An antibody Fv against a Putridiphycobacter roseus C2 domain-containing protein: a design review

The antibody covers a mixed surface of the target, where strand residues sit beside the loops that connect them. Part of it is greasy and aromatic, and part carries charge, with an arginine near several acidic residues. The target is a C2 domain-containing protein from Putridiphycobacter roseus, and the sequence used may be only one domain of it. All structures and binding outcomes described here were computed, and none was measured in a laboratory.

Target sequence: MFTACQKKGCQTIYAINYSPSAEKQDGSCIYYTKGNISKIELSNFPKMDLNNEPWDADSPADIFIRYTDSMDVVKYQTAELVDVNDVVSWIFPLPIGFNKNEGVVYFKVYEADDFTVESMGIIPLDFDAYMHEANNELNKYPDSIMVSQDEIELKIFVDWTV
Starting antibody, heavy and light variable domains: VH: QVQLQESGGDLVKPGGSLRLSCAASGFTDNYGYSNWVRQAPGKGLEWLSSIWWDGSYINYADSVKGRFTISRDNAKNSLYLQMNSLRAEDTAVYYCAREGFEQGIGGALAYWGQGTLVTVSS VL: QSALTQPPSASGSPGQSVTISCTGTSSGGGGLEFVSWYQQHPGKAPKLMIYEVSKRPSGVPDRFSGSKSGNTASLTVSGLQAEDEADYFCSSLAGASRAVFGGGTKLTVL

Backbone model:
Amino acid sequence: MFTACQKKGCQTIYAINYSPSAEKQDGSCIYYTKGNISKIELSNFPKMDLNNEPWDADSPADIFIRYTDSMDVVKYQTAELVDVNDVVSWIFPLPIGFNKNEGVVYFKVYEADDFTVESMGIIPLDFDAYMHEANNELNKYPDSIMVSQDEIELKIFVDWTV
Amino acid sequence: QVQLQESGGDLVKPGGSLRLSCAASGFTDNYGYSNWVRQAPGKGLEWLSSIWWDGSYINYADSVKGRFTISRDNAKNSLYLQMNSLRAEDTAVYYCAREGFEQGIGGALAYWGQGTLVTVSS
Amino acid sequence: QSALTQPPSASGSPGQSVTISCTGTSSGGGGLEFVSWYQQHPGKAPKLMIYEVSKRPSGVPDRFSGSKSGNTASLTVSGLQAEDEADYFCSSLAGASRAVFGGGTKLTVL
């Protein structure tokens, strides 16, 4: 009885070394373990502060975001965008890096005015949940991650790397 | 070791102009806001202006808006303050200061220069 | 009005604790999340002692501590030493990058 040789390789489509011609999985898959945030898109936010008052009496909110690690250490802060009324975004020419196993990170959204800076809300994100090891049904290594809490909706654009 | 060093302070007459410089050395990056802060003799600190690391966002205190211009040159690791229409009340020590994001310090001034004296007098 | 109010002076003896207050006027509630404290010796540049209310930069002794309650932030200097005699300024953000300074407190070590 003659058995044909099968091409071995990585059959996992989201692996770095995915081989579309592989006929048998051989344990050679290599996965991304790092990433960079290239862009954050804000698509929704609270229209009222914690005292149920508009953030700005005569114009839309002025908004910035702080990115912190699990120890509340600030890793990045966006520039302030003035008169935010619609979907807005921050593009990062210096990418914000993260690594596997760094824990939950936080996106803290602030409203700024001429006199104070006030928190709109805090959105947690665990990048490990989108990596190959996570035991969940999320898509792995997506180009973007949608996160929301309360009335804040963010889209986090990620360039995954080794 | 990191350093900020101001230069360009001088005696000028009212209505005159002066350009201050701040040279940065030893920093691993230029990320965050860089600032000018002044202190009149025997008085407290007054924030004047800030600029984002890439130059895309600039703020001024009302006391100097329209008269002072902040700028930076990242190739030279330098921060500048162009001061026009100087008044006697602009007499102060001028400091450059910046955030320390490499230490996780944002929203506060982790690094300060030694200051440069500007005297506006007829 | 977001001015920060500090007492003009404070004093204590060596080994004692002194607390310096910094009161904001924000009507929107917790506008003091970004309070920082600066020490300034005569003829010297300010030095950051506390940021984000209660965090210490590397190299600042743990006898310097910060806190807040309502619209008032506090700097506490415990175990006072002669070299703690200086001016102390609080600061807060008034925008993403704008800063407001308090008027300063002269701390005298008796």
């Amino acid at each position: 009885m003659f058995t044909a040789c099968q091409k071995k390789g990585c059959q996992t489509i989201y692996a770095i070394n995915y081989s579309p011609s592989a006929e048998k999985q051989d344990g050679s898959c290599i996965y991304y373990t790092k990433g960079n945030i290239s862009k954050i898109e804000l698509s929704n936010f609270p229209k009222m502060d914690l005292n149920n008052e508009p953030w700005d009496a005569d114009s839309p909110a002025d908004i910035f975001i702080r990115y912190t690690d699990s120890m509340d250490v600030v890793k990045y802060q966006t520039a302030e965008l003035v008169d935010v009324n619609d979907v807005v975004s921050w593009i990062f020419p210096l990418p914000i890096g993260f690594n596997k196993n760094e824990g939950v990170v936080y996106f803290k959204v602030y409203e700024a005015d001429d006199f104070t800076v006030e928190s709109m809300g805090i959105i947690p994100l665990d990048f490990d949940a989108y990596m190959h090891e996570a035991n969940n049904e999320l898509n792995k290594y997506p180009d973007s991650i949608m996160v929301s809490q309360d009335e804040i909706e963010l889209k986090i654009f990620v360039d995954w790397t080794v | 070791q990191v350093q900020l060093q101001e230069s360009g302070g001088d005696l000028v007459k009212p209505g005159g102009s002066l350009r201050l410089s701040c040279a940065a050395s030893g920093f691993t990056d230029n990320y965050g806001y860089s600032n000018w802060v002044r202190q009149a003799p025997g008085k407290g600190l007054e924030w004047l202006s800030s600029i984002w690391w890439d130059g895309s966002y600039i703020n001024y205190a009302d006391s100097v808006k329209g008269r002072f211009t902040i700028s930076r040159d990242n190739a030279k690791n330098s921060l500048y303050l162009q001061m026009n229409s100087l008044r006697a009340e602009d007499t102060a020590v001028y400091y450059c200061a910046r955030e320390g994001f490499e230490q996780g310090i944002g929203g506060a001034l982790a690094y300060w220069g030694q200051g440069t004296l500007v005297t506006v007098s007829s | 009005q977001s001015a920060l109010t500090q007492p003009p002076s404070a004093s204590g003896s060596p080994g004692q604790s002194v607390t310096i207050s910094c009161t904001g006027t924000s009507s929107g509630g917790g506008g003091l999340e970004f309070v920082s404290w600066y020490q300034q010796h005569p003829g010297k540049a300010p030095k950051l002692m506390i940021y984000e209310v209660s965090k210490r930069p590397s190299g600042v002794p743990d006898r310097f501590s910060g806190s807040k309650s309502g619209n008032t932030a506090s700097l506490t200097v415990s175990g006072l030493q002669a070299e703690d005699e200086a001016d102390y300024f609080c600061s807060s953000l008034a925008g993403a990058s704008r800063a407001v300074f308090g008027g300063g407190t002269k701390l005298t070590v008796l």

Residues are numbered sequentially along each chain as shown, not by an antibody numbering scheme. In the starting model, heavy-chain F101 lay against target V74, Y76 and Q77, while heavy-chain W52 and W53 covered T78 and P93. Heavy-chain Y57 hydrogen-bonded to target E80. On the other side, light-chain F34 sat against target R66, Y110 and V117, and light-chain E52 formed a salt bridge with R66. Light-chain R98 paired with target D114, and light-chain K55 with target D72. Each candidate below was compared with the template, meaning the best design up to that point.

1. The first candidate carried heavy-chain G106F and was predicted to bind more tightly than the starting design, so F106 entered the template. Position 106 is in CDR-H3. The glycine had offered only a backbone hydrogen bond to target R66. The phenylalanine gave that up and lay across target V74, Y76 and Q77, as the modelled antibody resettled. A likely reason is that an aromatic ring covers nonpolar and aromatic target surface that glycine, with no side chain, leaves bare.

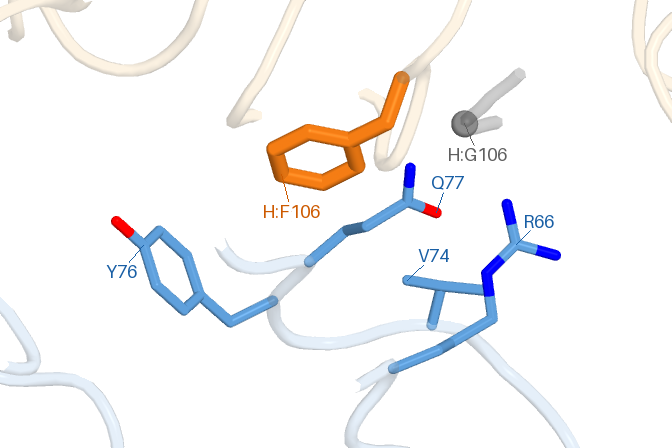
Heavy-chain G106F near target R66, V74, Y76 and Q77, with the old side chain in gray, the new one in orange and the target's residues in blue. Throughout, dashed lines are the polar contacts of just the one model drawn; only those that persist from model to model count as bonds in the text.

2. Light-chain S26W came next, and predicted affinity increased again; W26 joined the template. In CDR-L1, the serine had made no lasting contact with the target, whereas the tryptophan rested on target F115. Light-chain A94 also reached F115 in the new model. Aromatic surface meeting aromatic surface plausibly accounts for the gain. One less welcome change was that light-chain K55 now sat near target R66, which has the same positive charge.

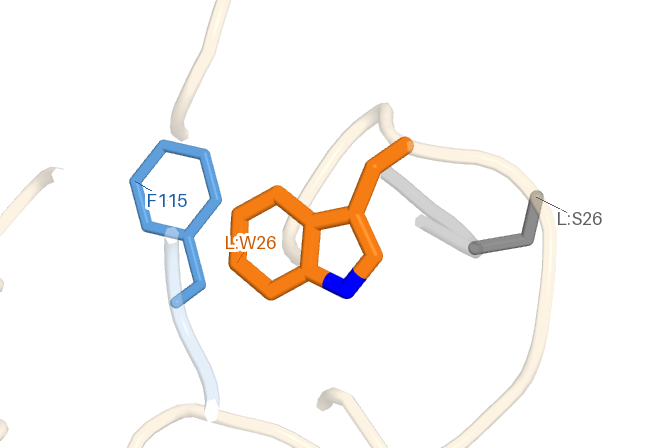
Light-chain S26W beside target F115.

3. Two substitutions were made together, heavy-chain G104L in CDR-H3 and light-chain S97R in CDR-L3, and this candidate was predicted to bind more weakly. The template stayed as it was. Leucine 104 settled on target K75, where the glycine had only grazed V74. Arginine 97 kept the backbone hydrogen bond to target E80 and added side-chain contact with it. Meanwhile heavy-chain W53 lost a hydrogen bond to target Y76. The pair alone cannot show which substitution did the harm.

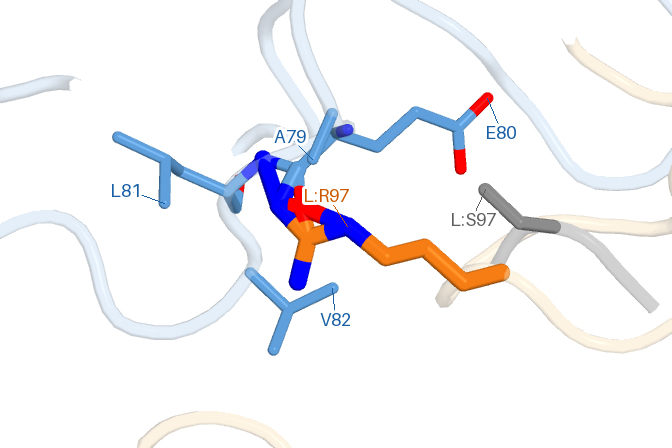
Light-chain S97R near target A79, E80, L81 and V82.

4. With heavy-chain F106Y, predicted affinity decreased, and F106 was retained. The tyrosine still covered target V74, Y76 and Q77, and its backbone regained a hydrogen bond to R66. Elsewhere, light-chain W26 came away from target F115, and the heavy-chain W53 bond to Y76 was lost. The added hydroxyl may be poorly suited to a largely nonpolar contact, although the local contacts do not prove it.

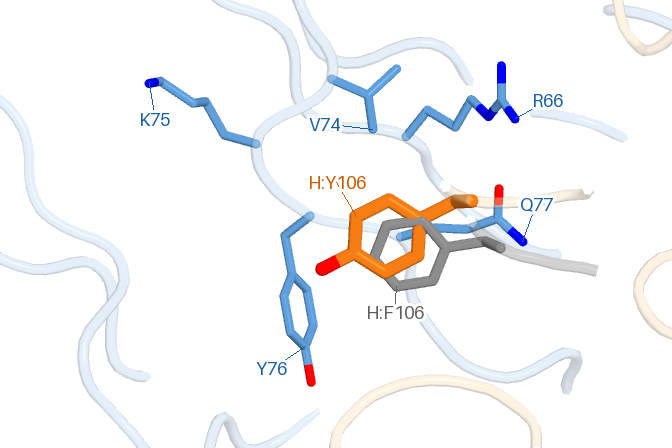
Heavy-chain F106Y near target R66, V74, K75, Y76 and Q77.

5. Heavy-chain G104L was then tried by itself and was again predicted to bind more weakly than the template, which did not change. As before, the leucine lay on target K75, heavy-chain W53 lost its hydrogen bond to Y76, and heavy-chain F101 lost contact with I96. The leucine was therefore enough to cause a loss without the light-chain arginine. A bulky side chain may restrict a loop position where glycine allows more freedom.

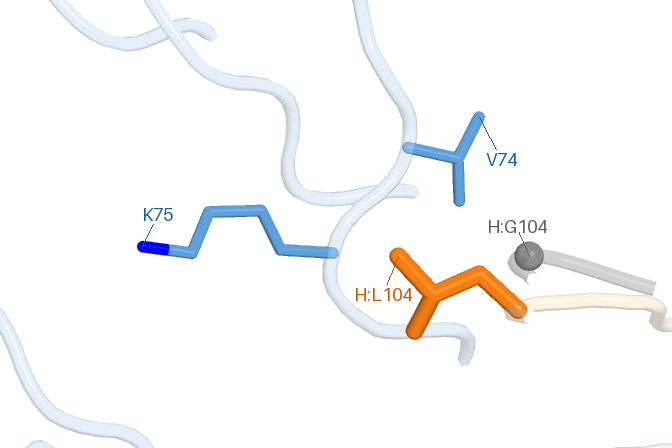
Heavy-chain G104L near target V74 and K75.

6. Heavy-chain G104S put a much smaller, polar side chain at the same position, yet this candidate too was predicted to bind more weakly. G104 stayed in the template. The serine side chain hydrogen-bonded to the backbone of target V74, and light-chain W26 gained contact with T116. Against that, the W53 bond to Y76 disappeared, as did a backbone bond between light-chain G95 and target D114. Since large and small replacements both fared worse, the flexibility of glycine is a reasonable, unproven explanation.

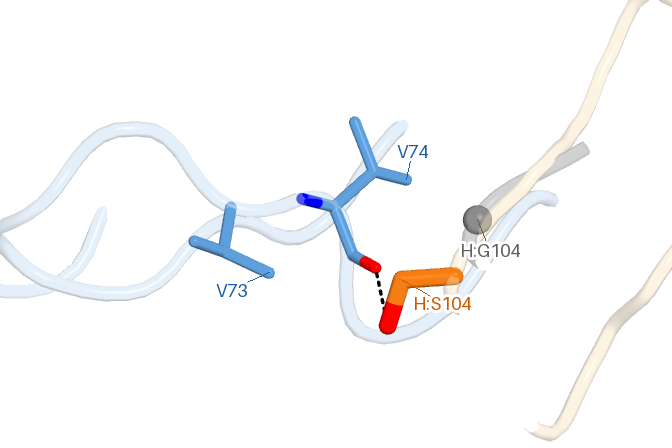
Heavy-chain G104S near target V73 and V74.

7. Light-chain G31A was predicted to lower affinity, and the template was left alone. This CDR-L1 glycine had only skimmed target F115 and T116. The alanine formed a backbone-to-backbone hydrogen bond with V117, and nearby light-chain F34 gained contact with Y110. The model also shifted, losing the backbone bond between light-chain G95 and target D114. With contacts both won and lost, the model offers no clear reason for the weaker prediction.

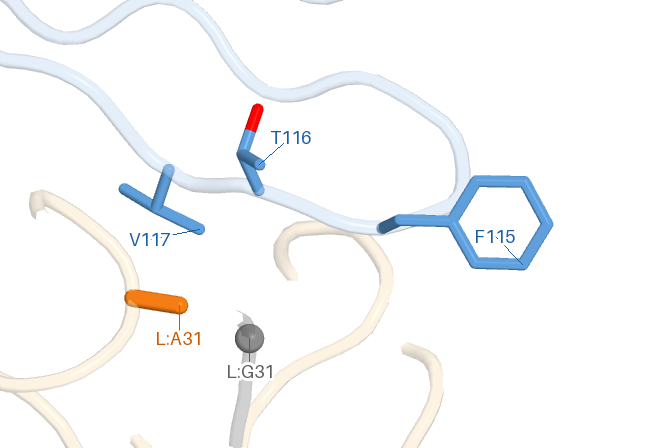
Light-chain G31A near target F115, T116 and V117.

8. Heavy-chain A108Y and light-chain E52D were introduced together, and the candidate was predicted to bind more tightly. Both Y108 and D52 were carried forward. In CDR-H3, alanine 108 had no lasting target contact, and the tyrosine only brushed R66. In CDR-L2, the shorter aspartate preserved the salt bridge with R66, keeping a negative charge opposite a positive one. The antibody shifted: heavy-chain F106 spread onto K75, and the heavy-chain Y33 side chain hydrogen-bonded to the backbone of E80. The W53 bond to Y76 was lost. The two substitutions were never separated, so neither can claim the gain.

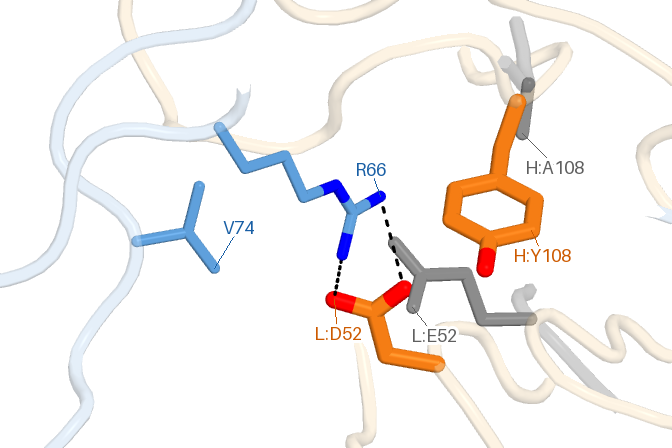
Light-chain E52D and heavy-chain A108Y near target R66 and V74.

9. Replacing a charged residue with a nonpolar one, light-chain R98V was predicted to bind more weakly than the template, so R98 remained. In the template by this stage, this CDR-L3 arginine formed a salt bridge with target E80. The valine made no lasting contact. Light-chain W26 also left F115, and the backbone bonds from light-chain G30 and G31 to E118 and T116 were lost. Loss of a positive charge facing acidic target residues is the simplest explanation.

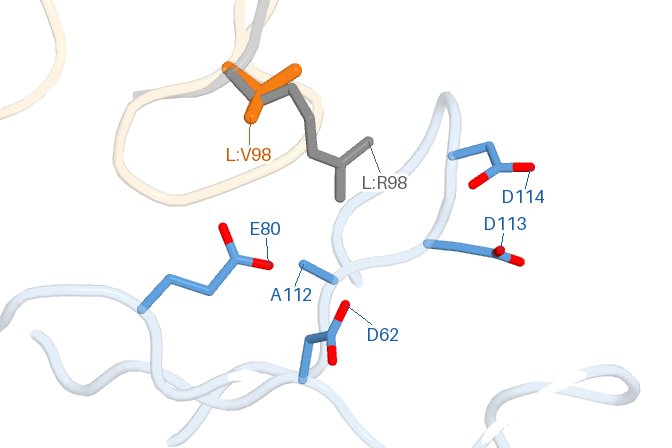
Light-chain R98V near target D62, E80, A112, D113 and D114.

10. Light-chain G31V left predicted affinity essentially unchanged, and the template kept its glycine. The backbone hydrogen bond from G31 to target T116 gave way to a backbone-to-backbone bond with V117, and the valine side chain also touched V117. Light-chain E33 gained a hydrogen bond to Y110. In exchange, light-chain W26 lost F115, and light-chain G30 and S92 lost hydrogen bonds to E118 and the F115 backbone. These gains and losses may have offset one another.

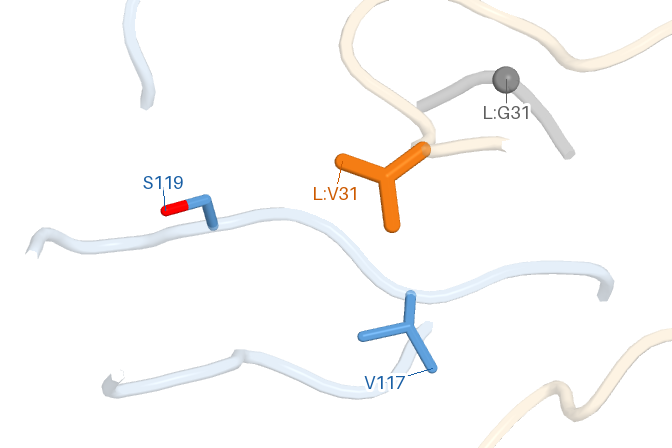
Light-chain G31V near target V117 and S119.

11. Light-chain F34R was predicted to bind more weakly, and F34 stayed in place. This CDR-L1 phenylalanine had touched target F64, R66, Y110 and V117. The arginine kept only V117 from that group, though it gained a salt bridge with E80. Exchanging an aromatic ring for a positive charge probably suits this partly aromatic spot poorly, especially with target R66 nearby. The new salt bridge evidently did not compensate in the prediction.

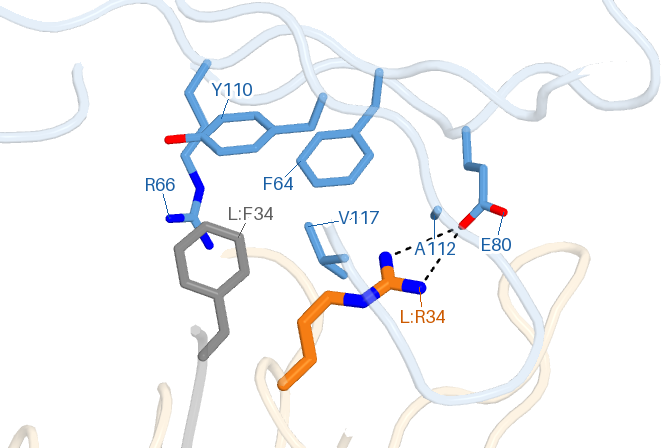
Light-chain F34R near target F64, R66, E80, Y110, A112 and V117.

12. Light-chain G30E produced no meaningful change in predicted affinity, so the glycine was kept. G30, in CDR-L1, had used its backbone to hydrogen-bond with target E118. The glutamate lost that bond but gained side-chain contact with V117, E118 and S119. Its negative charge has no obvious attraction to E118, which is also negative, and that may be why the larger contact brought no predicted benefit.

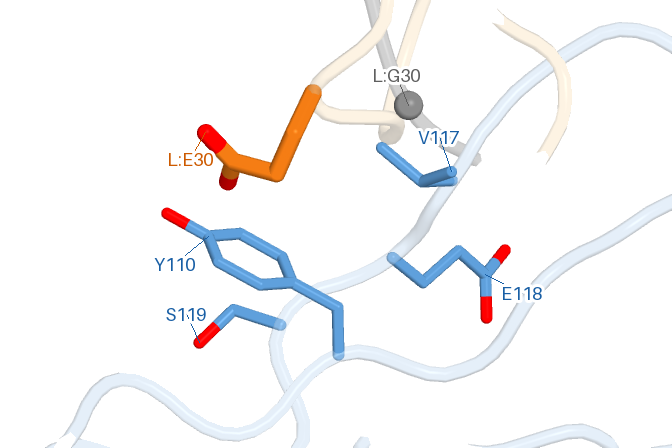
Light-chain G30E near target Y110, V117, E118 and S119.

13. Position 106 was revisited with heavy-chain F106M, and predicted affinity decreased. The template kept its phenylalanine. Methionine touched the same target residues, V74, K75, Y76 and Q77, and its backbone gained a hydrogen bond to R66. Light-chain K55 also regained its salt bridge with D72, but several light-chain hydrogen bonds were lost. Methionine is nonpolar but not aromatic, so the loss of the ring may matter, even though the list of contacts at 106 looks almost identical.

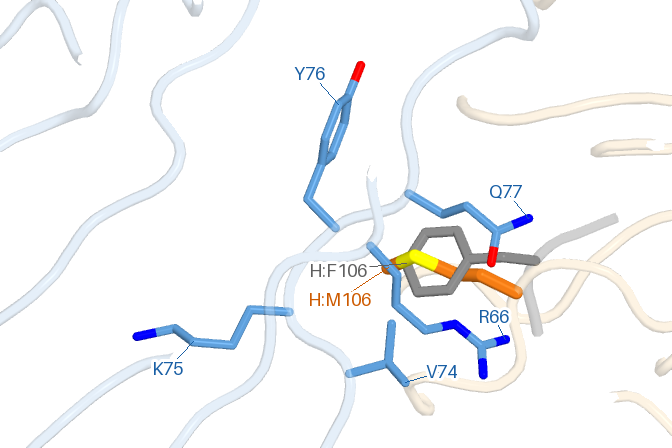
Heavy-chain F106M near target R66, V74, K75, Y76 and Q77.

14. Light-chain G29S was predicted to bind about as well as the template, which was not altered. In CDR-L1, the glycine lay at the edge of the interface, making slight contact with target N51, D113, T116 and E118. The serine made only slight contact with E118. A small polar side chain at such a lightly used position would be expected to have little effect.

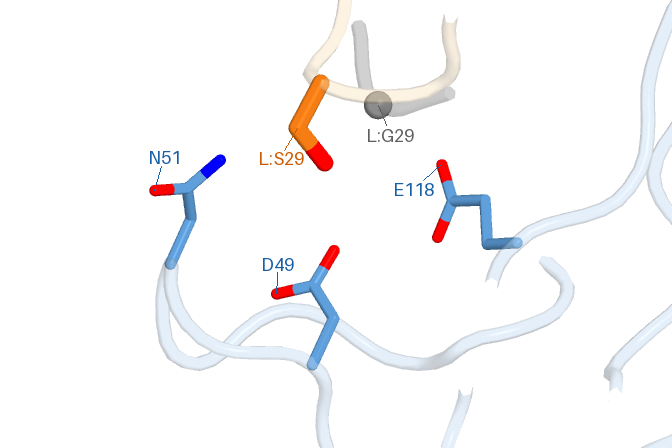
Light-chain G29S near target D49, N51 and E118.

15. Heavy-chain Y31I was combined with light-chain G30E, and the predicted affinity stayed level with that of the template. Neither substitution was adopted. In CDR-H1, tyrosine 31 had rested on target L94; isoleucine touched both L94 and P93, a nonpolar pairing that makes chemical sense. Glutamate 30 again contacted V117, E118 and S119. Light-chain W26 lost F115 and T116, with no net penalty in the prediction. As G30E alone had also been neutral, Y31I added no detectable benefit.

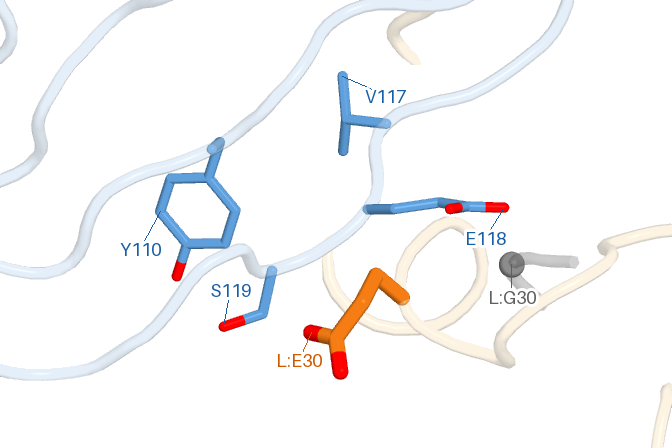
Light-chain G30E near target Y110, V117, E118 and S119.

16. Heavy-chain F101M and light-chain G29K were tested as a pair, with predicted affinity holding steady. The template kept F101 and G29. Methionine 101, in CDR-H3, still lay against target Y76. The lysine 29 side chain reached out to hydrogen-bond with the backbone of P54 and lie against W55, while light-chain F34 lost contact with F64. The new contacts may have been balanced by that loss, but the separate effects of the two substitutions remain unknown.

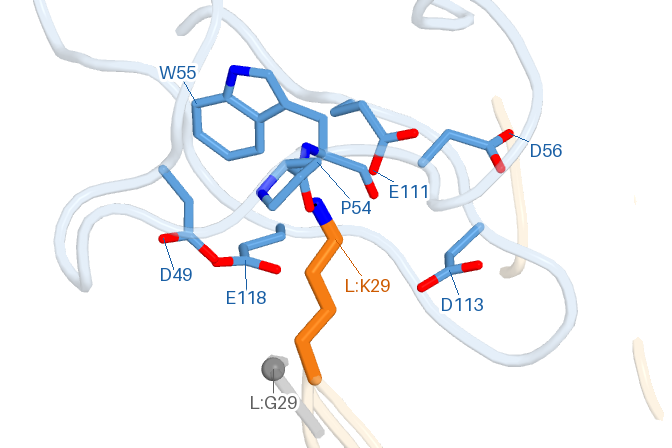
Light-chain G29K near target D49, P54, W55, D56, E111, D113 and E118.

17. Light-chain S97R, now on its own, was predicted to bind about as tightly as the template, and S97 was retained. The serine had no lasting target contact in this model. The arginine formed a salt bridge with target E80, and its side chain hydrogen-bonded to the backbone of T78. However, heavy-chain Y33 lost its bond to the E80 backbone, and light-chain G30 and G31 lost theirs to E118 and T116. Because light-chain R98 already served E80 in the template, a second arginine may have been largely redundant.

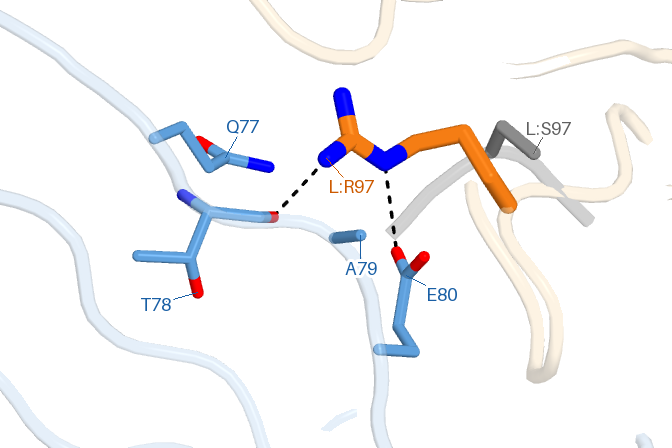
Light-chain S97R near target Q77, T78, A79 and E80.

The best design overall was the template set by candidate 8, which combined heavy-chain G106F and A108Y with light-chain S26W and E52D. It was predicted to bind far more tightly than the starting antibody, and its interface was modelled with moderate confidence.

Best antibody, heavy and light variable domains: VH: QVQLQESGGDLVKPGGSLRLSCAASGFTDNYGYSNWVRQAPGKGLEWLSSIWWDGSYINYADSVKGRFTISRDNAKNSLYLQMNSLRAEDTAVYYCAREGFEQGIFGYLAYWGQGTLVTVSS VL: QSALTQPPSASGSPGQSVTISCTGTWSGGGGLEFVSWYQQHPGKAPKLMIYDVSKRPSGVPDRFSGSKSGNTASLTVSGLQAEDEADYFCSSLAGASRAVFGGGTKLTVL

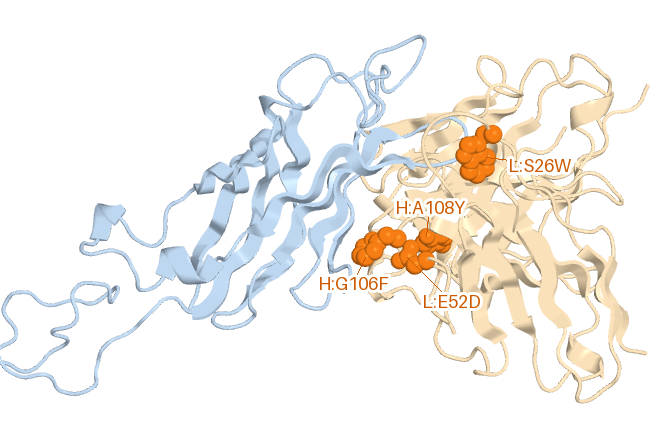
The whole complex of the best design, with the target in pale blue, the antibody in pale orange and the side chains that differ from the starting design shown as orange spheres.

What this target wants from a binder, as far as the predictions go, is an aromatic core flanked by well-placed charge. At heavy-chain 106, they favor phenylalanine over the glycine, tyrosine and methionine tried there, set against target V74, K75, Y76 and Q77. Light-chain 34 also favors phenylalanine, near F64, R66, Y110 and V117, and arginine is best avoided there. Tryptophan at light-chain 26 is favored over serine for reaching F115, although some neutral candidates lost that contact, so the contact alone does not settle affinity.

For charge, the predictions favor keeping arginine at light-chain 98 to face target E80, and an acidic residue at light-chain 52 to pair with R66. Aspartate at 52 was adopted only alongside heavy-chain Y108, so its advantage over glutamate, like the value of that tyrosine, is unresolved. A second arginine, at light-chain 97, is not favored over serine.

Heavy-chain 104 is best left as glycine, since leucine and serine both lowered predicted affinity. Light-chain 29 and 30 appear tolerant, but their new contacts brought no predicted gain. Light-chain 31 is less clear: alanine was unfavorable in an earlier template and valine neutral in a later one. The broader lesson is to avoid judging a substitution by the contacts it adds, because several candidates gained a hydrogen bond or salt bridge and were still predicted to bind no better, or worse.